Designing a minibinder against PemK

A phenylalanine near the C-terminus of PemK, a growth inhibitor from the Bacteroidota/Chlorobiota group, sat among hydrophobic side chains from two helices of a 92-residue minibinder. Every structure and binding effect described here was computed, not measured.

Target sequence: MKYKIVLVPFPFDDFSETKVRPAVCLTKKIGKYNHIVIAFITSQTPPDKTPTDIVLEKSDETGLKINSMLRLHRLTTIPFDLIKRQLGQVPAHKKVEIQNKLFRLFGLK

Starting binder: SESFAEKLAKIAKEASDPEDLLDEALKFFLEFEEELKEDPNAKFALGFFLLFAILGYEPVKKYVKEQGNEKLQKAVEEAEEIWNEYMKEMEQ

A model of the two together, with the target as the first chain:
């Protein structure tokens, strides 16, 4: 699952499951309950853009229908079974950018 | 209010498996970012723990080695020792 782009319900406690948001999986399945760390993607220009935001382009590889923004500070853990659909994956050059910005997010730079 | 050392010790004591520890550590780091700036030892310990959990041990070591910063290399080694001891305790 690492670096896959997926659709997840949001908010997570909404049993209607009619609202979904794209997200990047940042880890493989972890632990006996198969949790994954994700970061949310938005198609809207955020009013409070951050240094750790990453552009993800519309493409067949990403499966995104519009150029979007990966918001690395919007991290959470979810169970794997919550994932509704896989859209695509993060391009190789963006994986390096994600890694570098995670080092920045956690205060090592 | 509670000190950072007390908050970190609480997270370590209350975690029952890797999923709980990761979730609580992530929430703590994101919620207390400003307080962490004032306590570099806690910041490095928690930051490297989260980086190990998300990126894996080898990519983090490679990144720190490439930076050429002796203080960061020492910090990664210390965090590795803490991580290994934690994992041993979880196996008992």
């Amino acid at each position: 699952m690492k670096y896959k782009i997926v659709l997840v319900p949001f908010p997570f406690d909404d049993f209607s499951e009619t609202k979904v948001r794209p997200a990047v999986c940042l880890t493989k399945k972890i632990g006996k309950y198969n949790h994954i760390v994700i970061a949310f993607i938005t198609s809207q220009t955020p009013p409070d853009k951050t240094p750790t935001d990453i552009v993800l382009e519309k493409s067949d590889e990403t499966g995104l229908k519009i150029n979007s923004m990966l918001r690395l500070h919007r991290l959470t853990t979810i169970p794997f079974d919550l994932i509704k659909r896989q859209l695509g994956q993060v391009p190789a050059h963006k994986k390096v950018e994600i890694q570098n910005k995670l080092f920045r997010l956690f205060g090592l730079k | 209010s509670e000190s950072f050392a007390e908050k970190l010790a609480k997270i370590a004591k209350e975690a029952s498996d890797p999923e709980d520890l990761l979730d609580e550590a992530l929430k703590f780091f994101l919620e207390f970012e400003e307080e962490l700036k004032e306590d570099p030892n806690a910041k490095f310990a928690l930051g490297f723990f989260l980086l190990f959990a998300i990126l894996g041990y080898e990519p983090v070591k490679k990144y720190v080695k490439e930076q050429g910063n002796e203080k960061l290399q020492k910090a990664v080694e210390e965090a590795e020792e803490i991580w290994n001891e934690y994992m041993k305790e979880m196996e008992q």

That phenylalanine was F106, on a target helix with L102 and F103, just before L108. Binder helix 4 lay against this patch, while helix 2 reached across to the target's V37, L75 and T77. Each variant was made from the best design so far, the baseline, and compared with it.

1. L26F/L55F/V60I was predicted to hurt binding badly. Binder L26 had met the target's L75, T76 and F106, L55 its Q99, L102 and F103, and V60 its F103. No reliable complex emerged. All three swaps added bulk, so crowding was plausible, but none could be singled out.

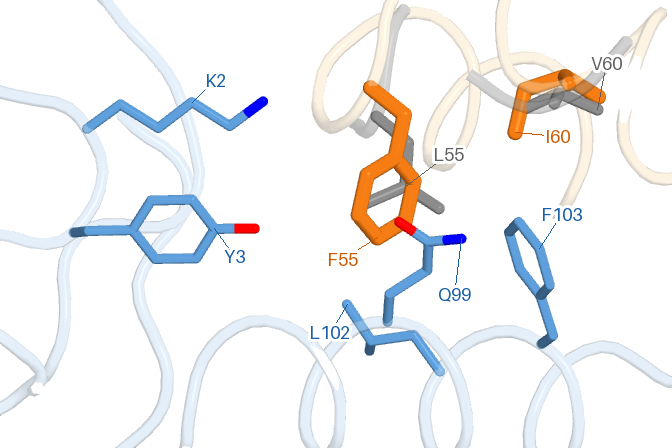
L55F and V60I near target Q99, L102 and F103, with old side chains gray, new ones orange and target residues blue. Here and below, any dashes link polar atoms that lie close in one sampled model; the text follows the consensus of the predictions, so the two can differ.

2. F48I was a predicted improvement and became the baseline. This helix 4 position kept its contact with the target's L108, and binder L22 gained one with target T77. A compact aliphatic side chain may have fitted against the leucine better than a ring.

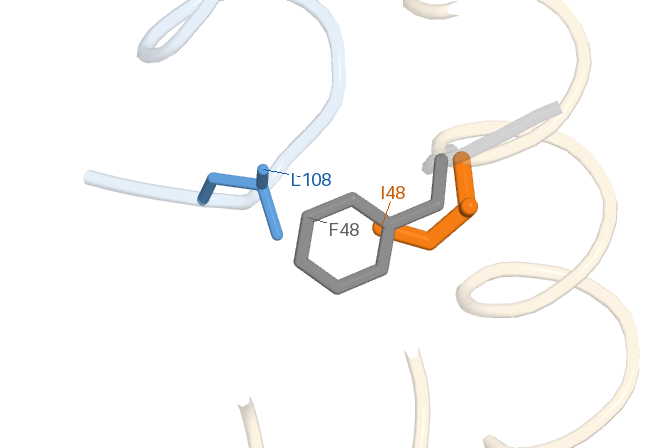
F48I beside target L108.

3. I48G/L51F/L55I made the binder far less sticky in the model, with no dependable pose. Glycine removed the side chain facing the target's L108 and may have loosened helix 4. The other swaps reshaped leucines lying against target L102 and F103, so the cause remained open.

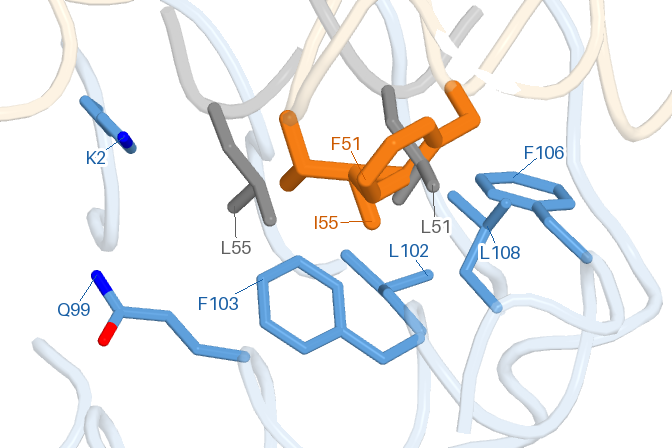
L51F and L55I near target Q99, L102, F103, F106 and L108.

4. L22A/L51F/V60A was expected to weaken the complex greatly. The alanines trimmed side chains that had reached the target's V37, T77 and F103, while a ring replaced the leucine nestled among target L102, F103, F106 and L108. The binder could not be placed with confidence.

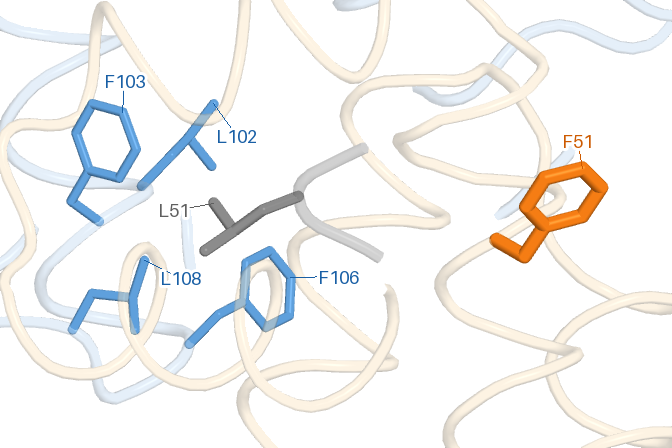
L51F, laid onto the earlier design's pose, among target L102, F103, F106 and L108.

5. V60A alone seemed, computationally, to hurt binding severely. The helix 5 valine had touched the target's F103, and without it no trustworthy pose was found. It may have supported the binder's own helix packing as well as that contact.

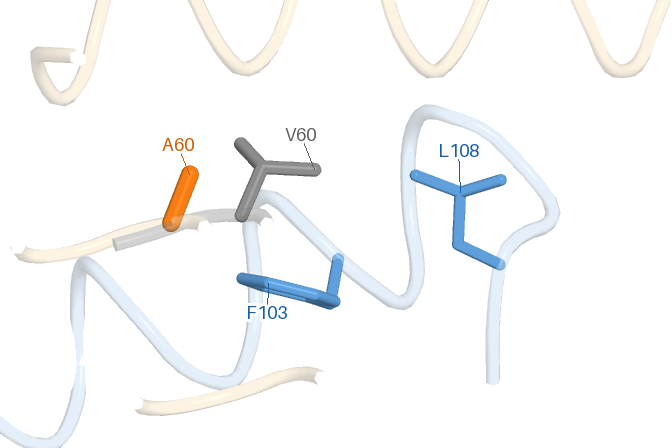
V60A near target F103 and L108.

6. F44H/L51F/A53T was a large predicted setback, leaving the binding mode unresolved. Histidine put a more polar ring where binder F44 had met target L108, and threonine enlarged a residue that only grazed target T27 and I30. L51F again accompanied a poor result, though never in isolation.

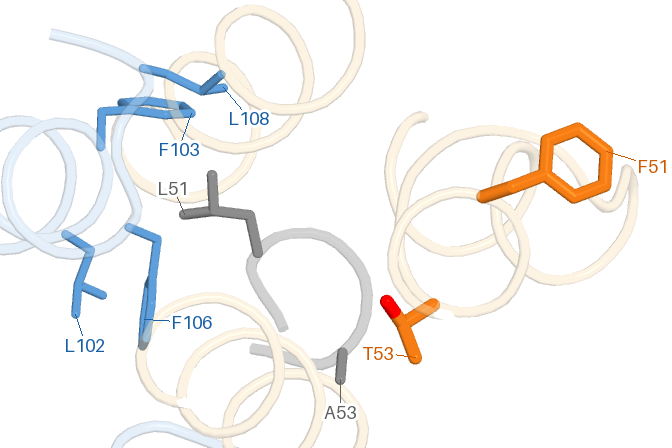
L51F, laid onto the earlier design's pose, facing target L102, F103, F106 and L108.

7. L30R left the modelled binder much less sticky. The helix 2 leucine had rested against the target's L75, and the arginine variant had no credible pose. A charge was probably hard to accommodate at this hydrophobic contact.

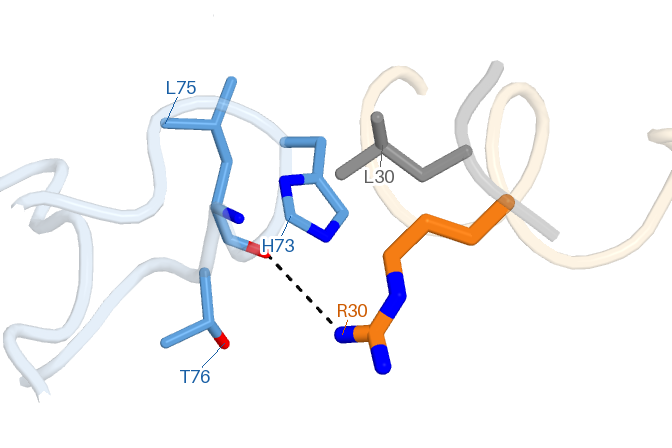
L30R near target H73, L75 and T76.

8. L22N/L51F/L55F was expected to weaken the complex sharply. Asparagine brought a polar amide where leucine had met the target's V37 and T77, and both new rings may have crowded target L102 and F103. With no convincing pose, these explanations could not be separated.

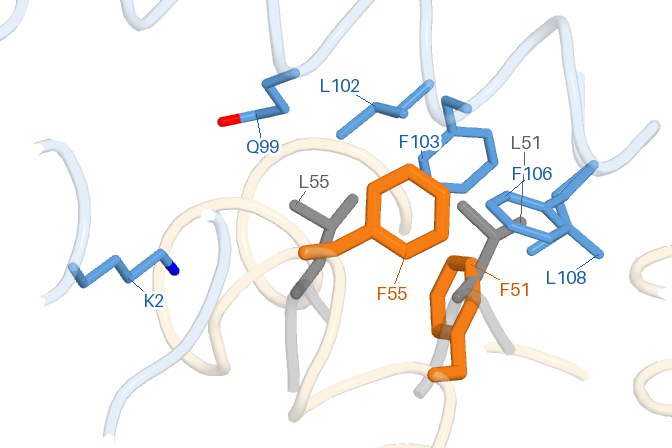
L55F and L51F near target Q99, L102, F103, F106 and L108.

9. E19A/K43R/F44Y was predicted to help binding and was carried forward. Binder E19 had lain along the target's I30, G31, Y33 and H35, hydrogen-bonding to the Y33 backbone; alanine kept only H35. Binder P18 now met target I30 and G31, and binder D17 bonded to the target's K32 backbone, although contacts with target V37, T76 and T77 were lost elsewhere. Binder R43 brushed target L105, and Y44 kept target L108. The smaller residue 19 may have let the start of helix 2 settle against the loop, but no swap was tested alone.

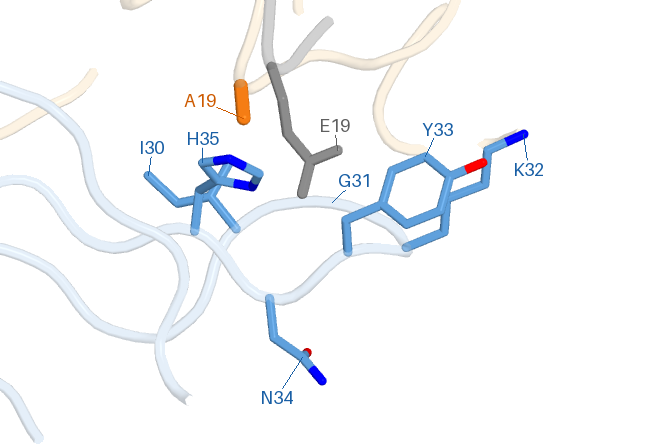
E19A beside the target stretch from I30 to H35.

10. L26R was a major predicted setback. Binder L26 had touched the target's V37, L75 and F106. Arginine kept L75 and hydrogen-bonded to its backbone but gave up the other two, and binder P18 left target I30. In this setting, the new bond apparently did not repay the lost hydrophobic packing.

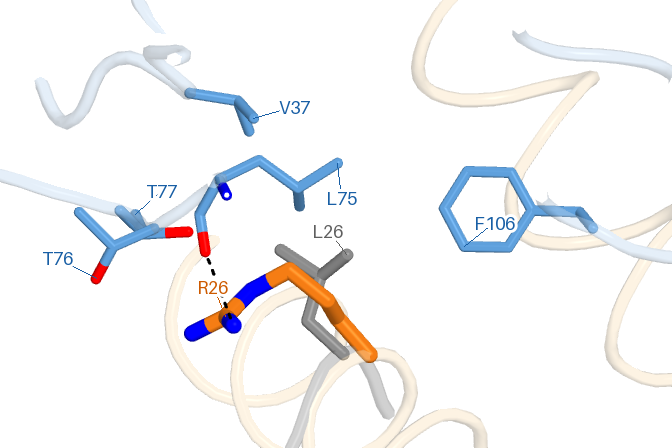
L26R near target V37, L75, T76, T77 and F106.

11. A19N made the binder less sticky, by prediction. Asparagine kept the target's H35 and added a hydrogen bond to its I30 backbone. Despite some gains elsewhere, binder P18 lost target I30 and G31, and D17 lost its bond to target K32. As with glutamate, a larger polar residue here seemed to keep P18 off the loop.

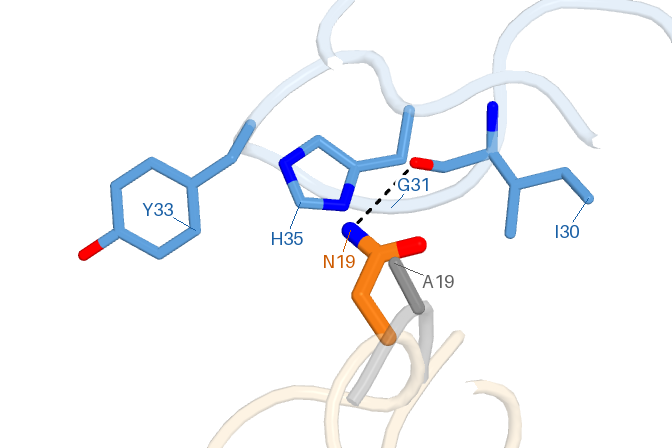
A19N near target I30, G31, Y33 and H35.

12. D17V/R43A/V60I was expected to weaken the complex considerably, and no reliable pose was obtained. Valine could not make the side-chain hydrogen bonds open to binder D17, which had bonded to the target's K32 backbone. Alanine dropped a marginal contact with target L105, and isoleucine added bulk by target F103. Any of them could have contributed.

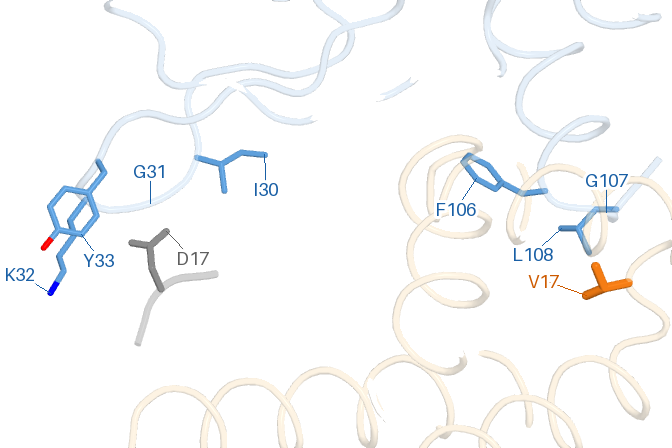
D17V, laid onto the earlier design's pose, with target I30 to Y33 and F106 to L108.

13. L30W/R43F/I54Q was predicted to hurt binding greatly, leaving the pose uncertain. Large rings replaced residues that only skimmed the target's H73, L75 and L105. Binder I54 had lain against target T27 and F106, where polar glutamine seemed a poor match, though its effect was not isolated.

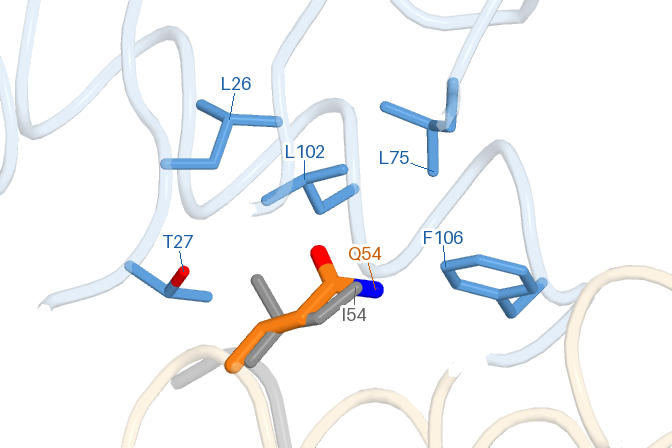
I54Q near the target's L26, T27, L75, L102 and F106.

14. D23M/L26R/E89L was a predicted improvement and became the baseline. Methionine traded aspartate's hydrogen bond to target T77 for packing against T76 and T77. Binder R26 touched target L75, while L89 made no lasting target contact. Binder M90 gained target I30, whereas D17 lost its bond to target K32 and V60 left target F103. Since L26R alone had fared badly, one or both companions presumably compensated, perhaps M23 by supplying hydrophobic surface nearby.

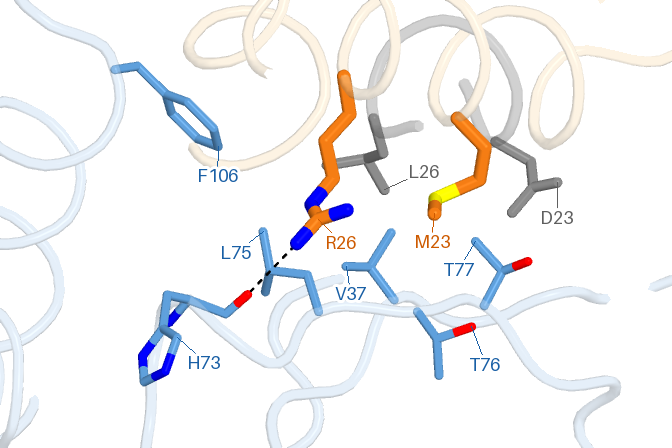
L26R and D23M near target V37, L75, T76, T77 and F106.

15. Y63W left the modelled binder about as sticky as before and was not kept. Tryptophan preserved this helix 5 position's contacts with the target's F103 and K109 and added L108. There seemed to be room for a larger ring, but no clear benefit.

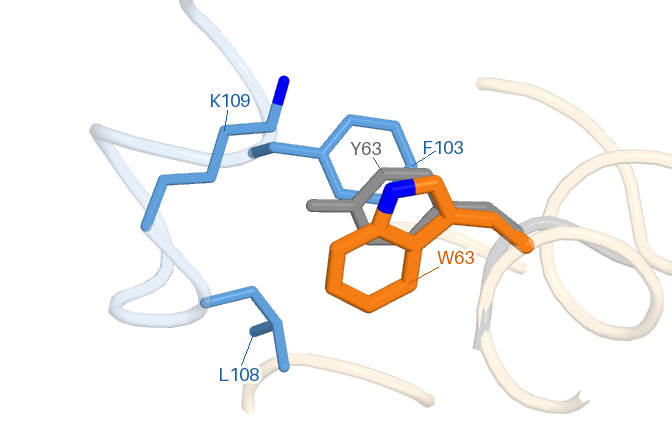
Y63W beside target F103, L108 and K109.

16. P18E/K37E/E85A was expected to weaken the complex markedly. Glutamate 18 hydrogen-bonded to the target's G31 backbone, and binder D17 gained bonds to the same loop. However, binder residues 18 and 90 both lost target I30, and I54 lost target T27. Polar bonds may have been a poor exchange for that packing, though the other two swaps, with no steady target contact, could have acted through the fold.

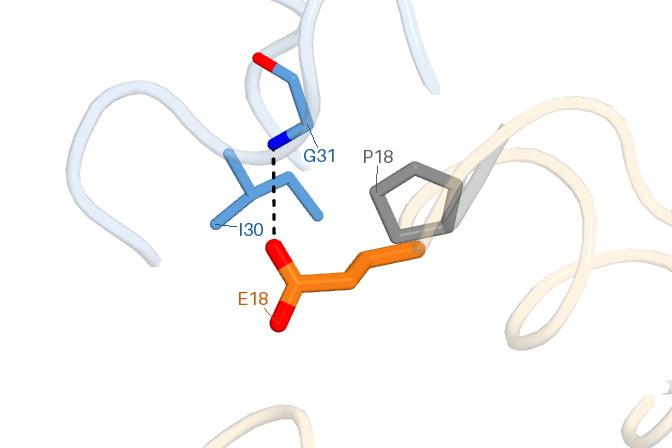
P18E beside target I30 and G31.

17. L72M was predicted to help binding and was kept. The helix 6 leucine had scarcely reached the target's L108, whereas methionine rested against it. Its longer, flexible side chain probably closed the gap.

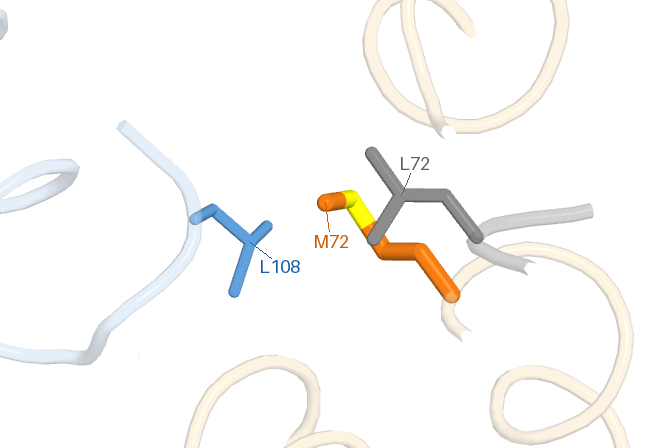
L72M beside target L108.

This last variant was the best overall, predicted to bind far better than the start through a confidently modelled interface. It carried E19A/D23M/L26R/K43R/F44Y/F48I/L72M/E89L.

Final binder: SESFAEKLAKIAKEASDPADLLMEARKFFLEFEEELKEDPNARYALGIFLLFAILGYEPVKKYVKEQGNEKMQKAVEEAEEIWNEYMKLMEQ

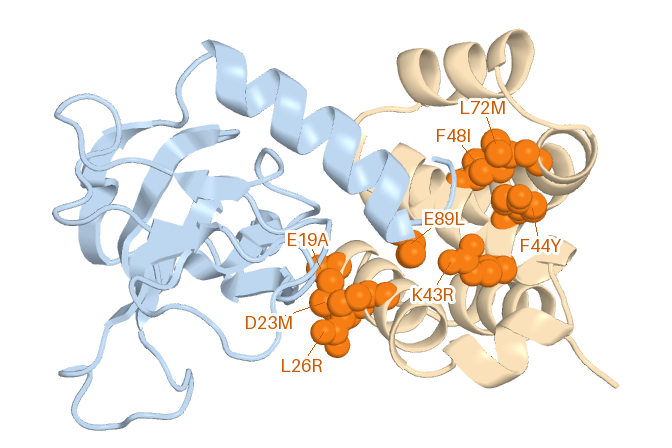
The whole final complex, with the target pale blue, the binder pale orange and side chains that differ from the start as orange spheres.

The predictions favored hydrophobic cover for the target's L102, F103, F106 and L108, supplied by binder F29, L50, L51, I54 and L55. Around target L108 they favored isoleucine at 48 and methionine at 72, with either tyrosine or tryptophan at 63. Along helix 2, the best design set P18 and a small A19 against the target's I30 to H35 stretch, L22 against V37, and M23 against T76 and T77. Arginine at 26, finally bonded to the target's L75 backbone, was favored only alongside D23M/E89L.

The predictions argued against shrinking binder V60, putting arginine at 30, or accepting hydrogen bonds at the cost of hydrophobic packing. Phenylalanine at 51 or 55 also looked risky, although it was only ever tried with other swaps.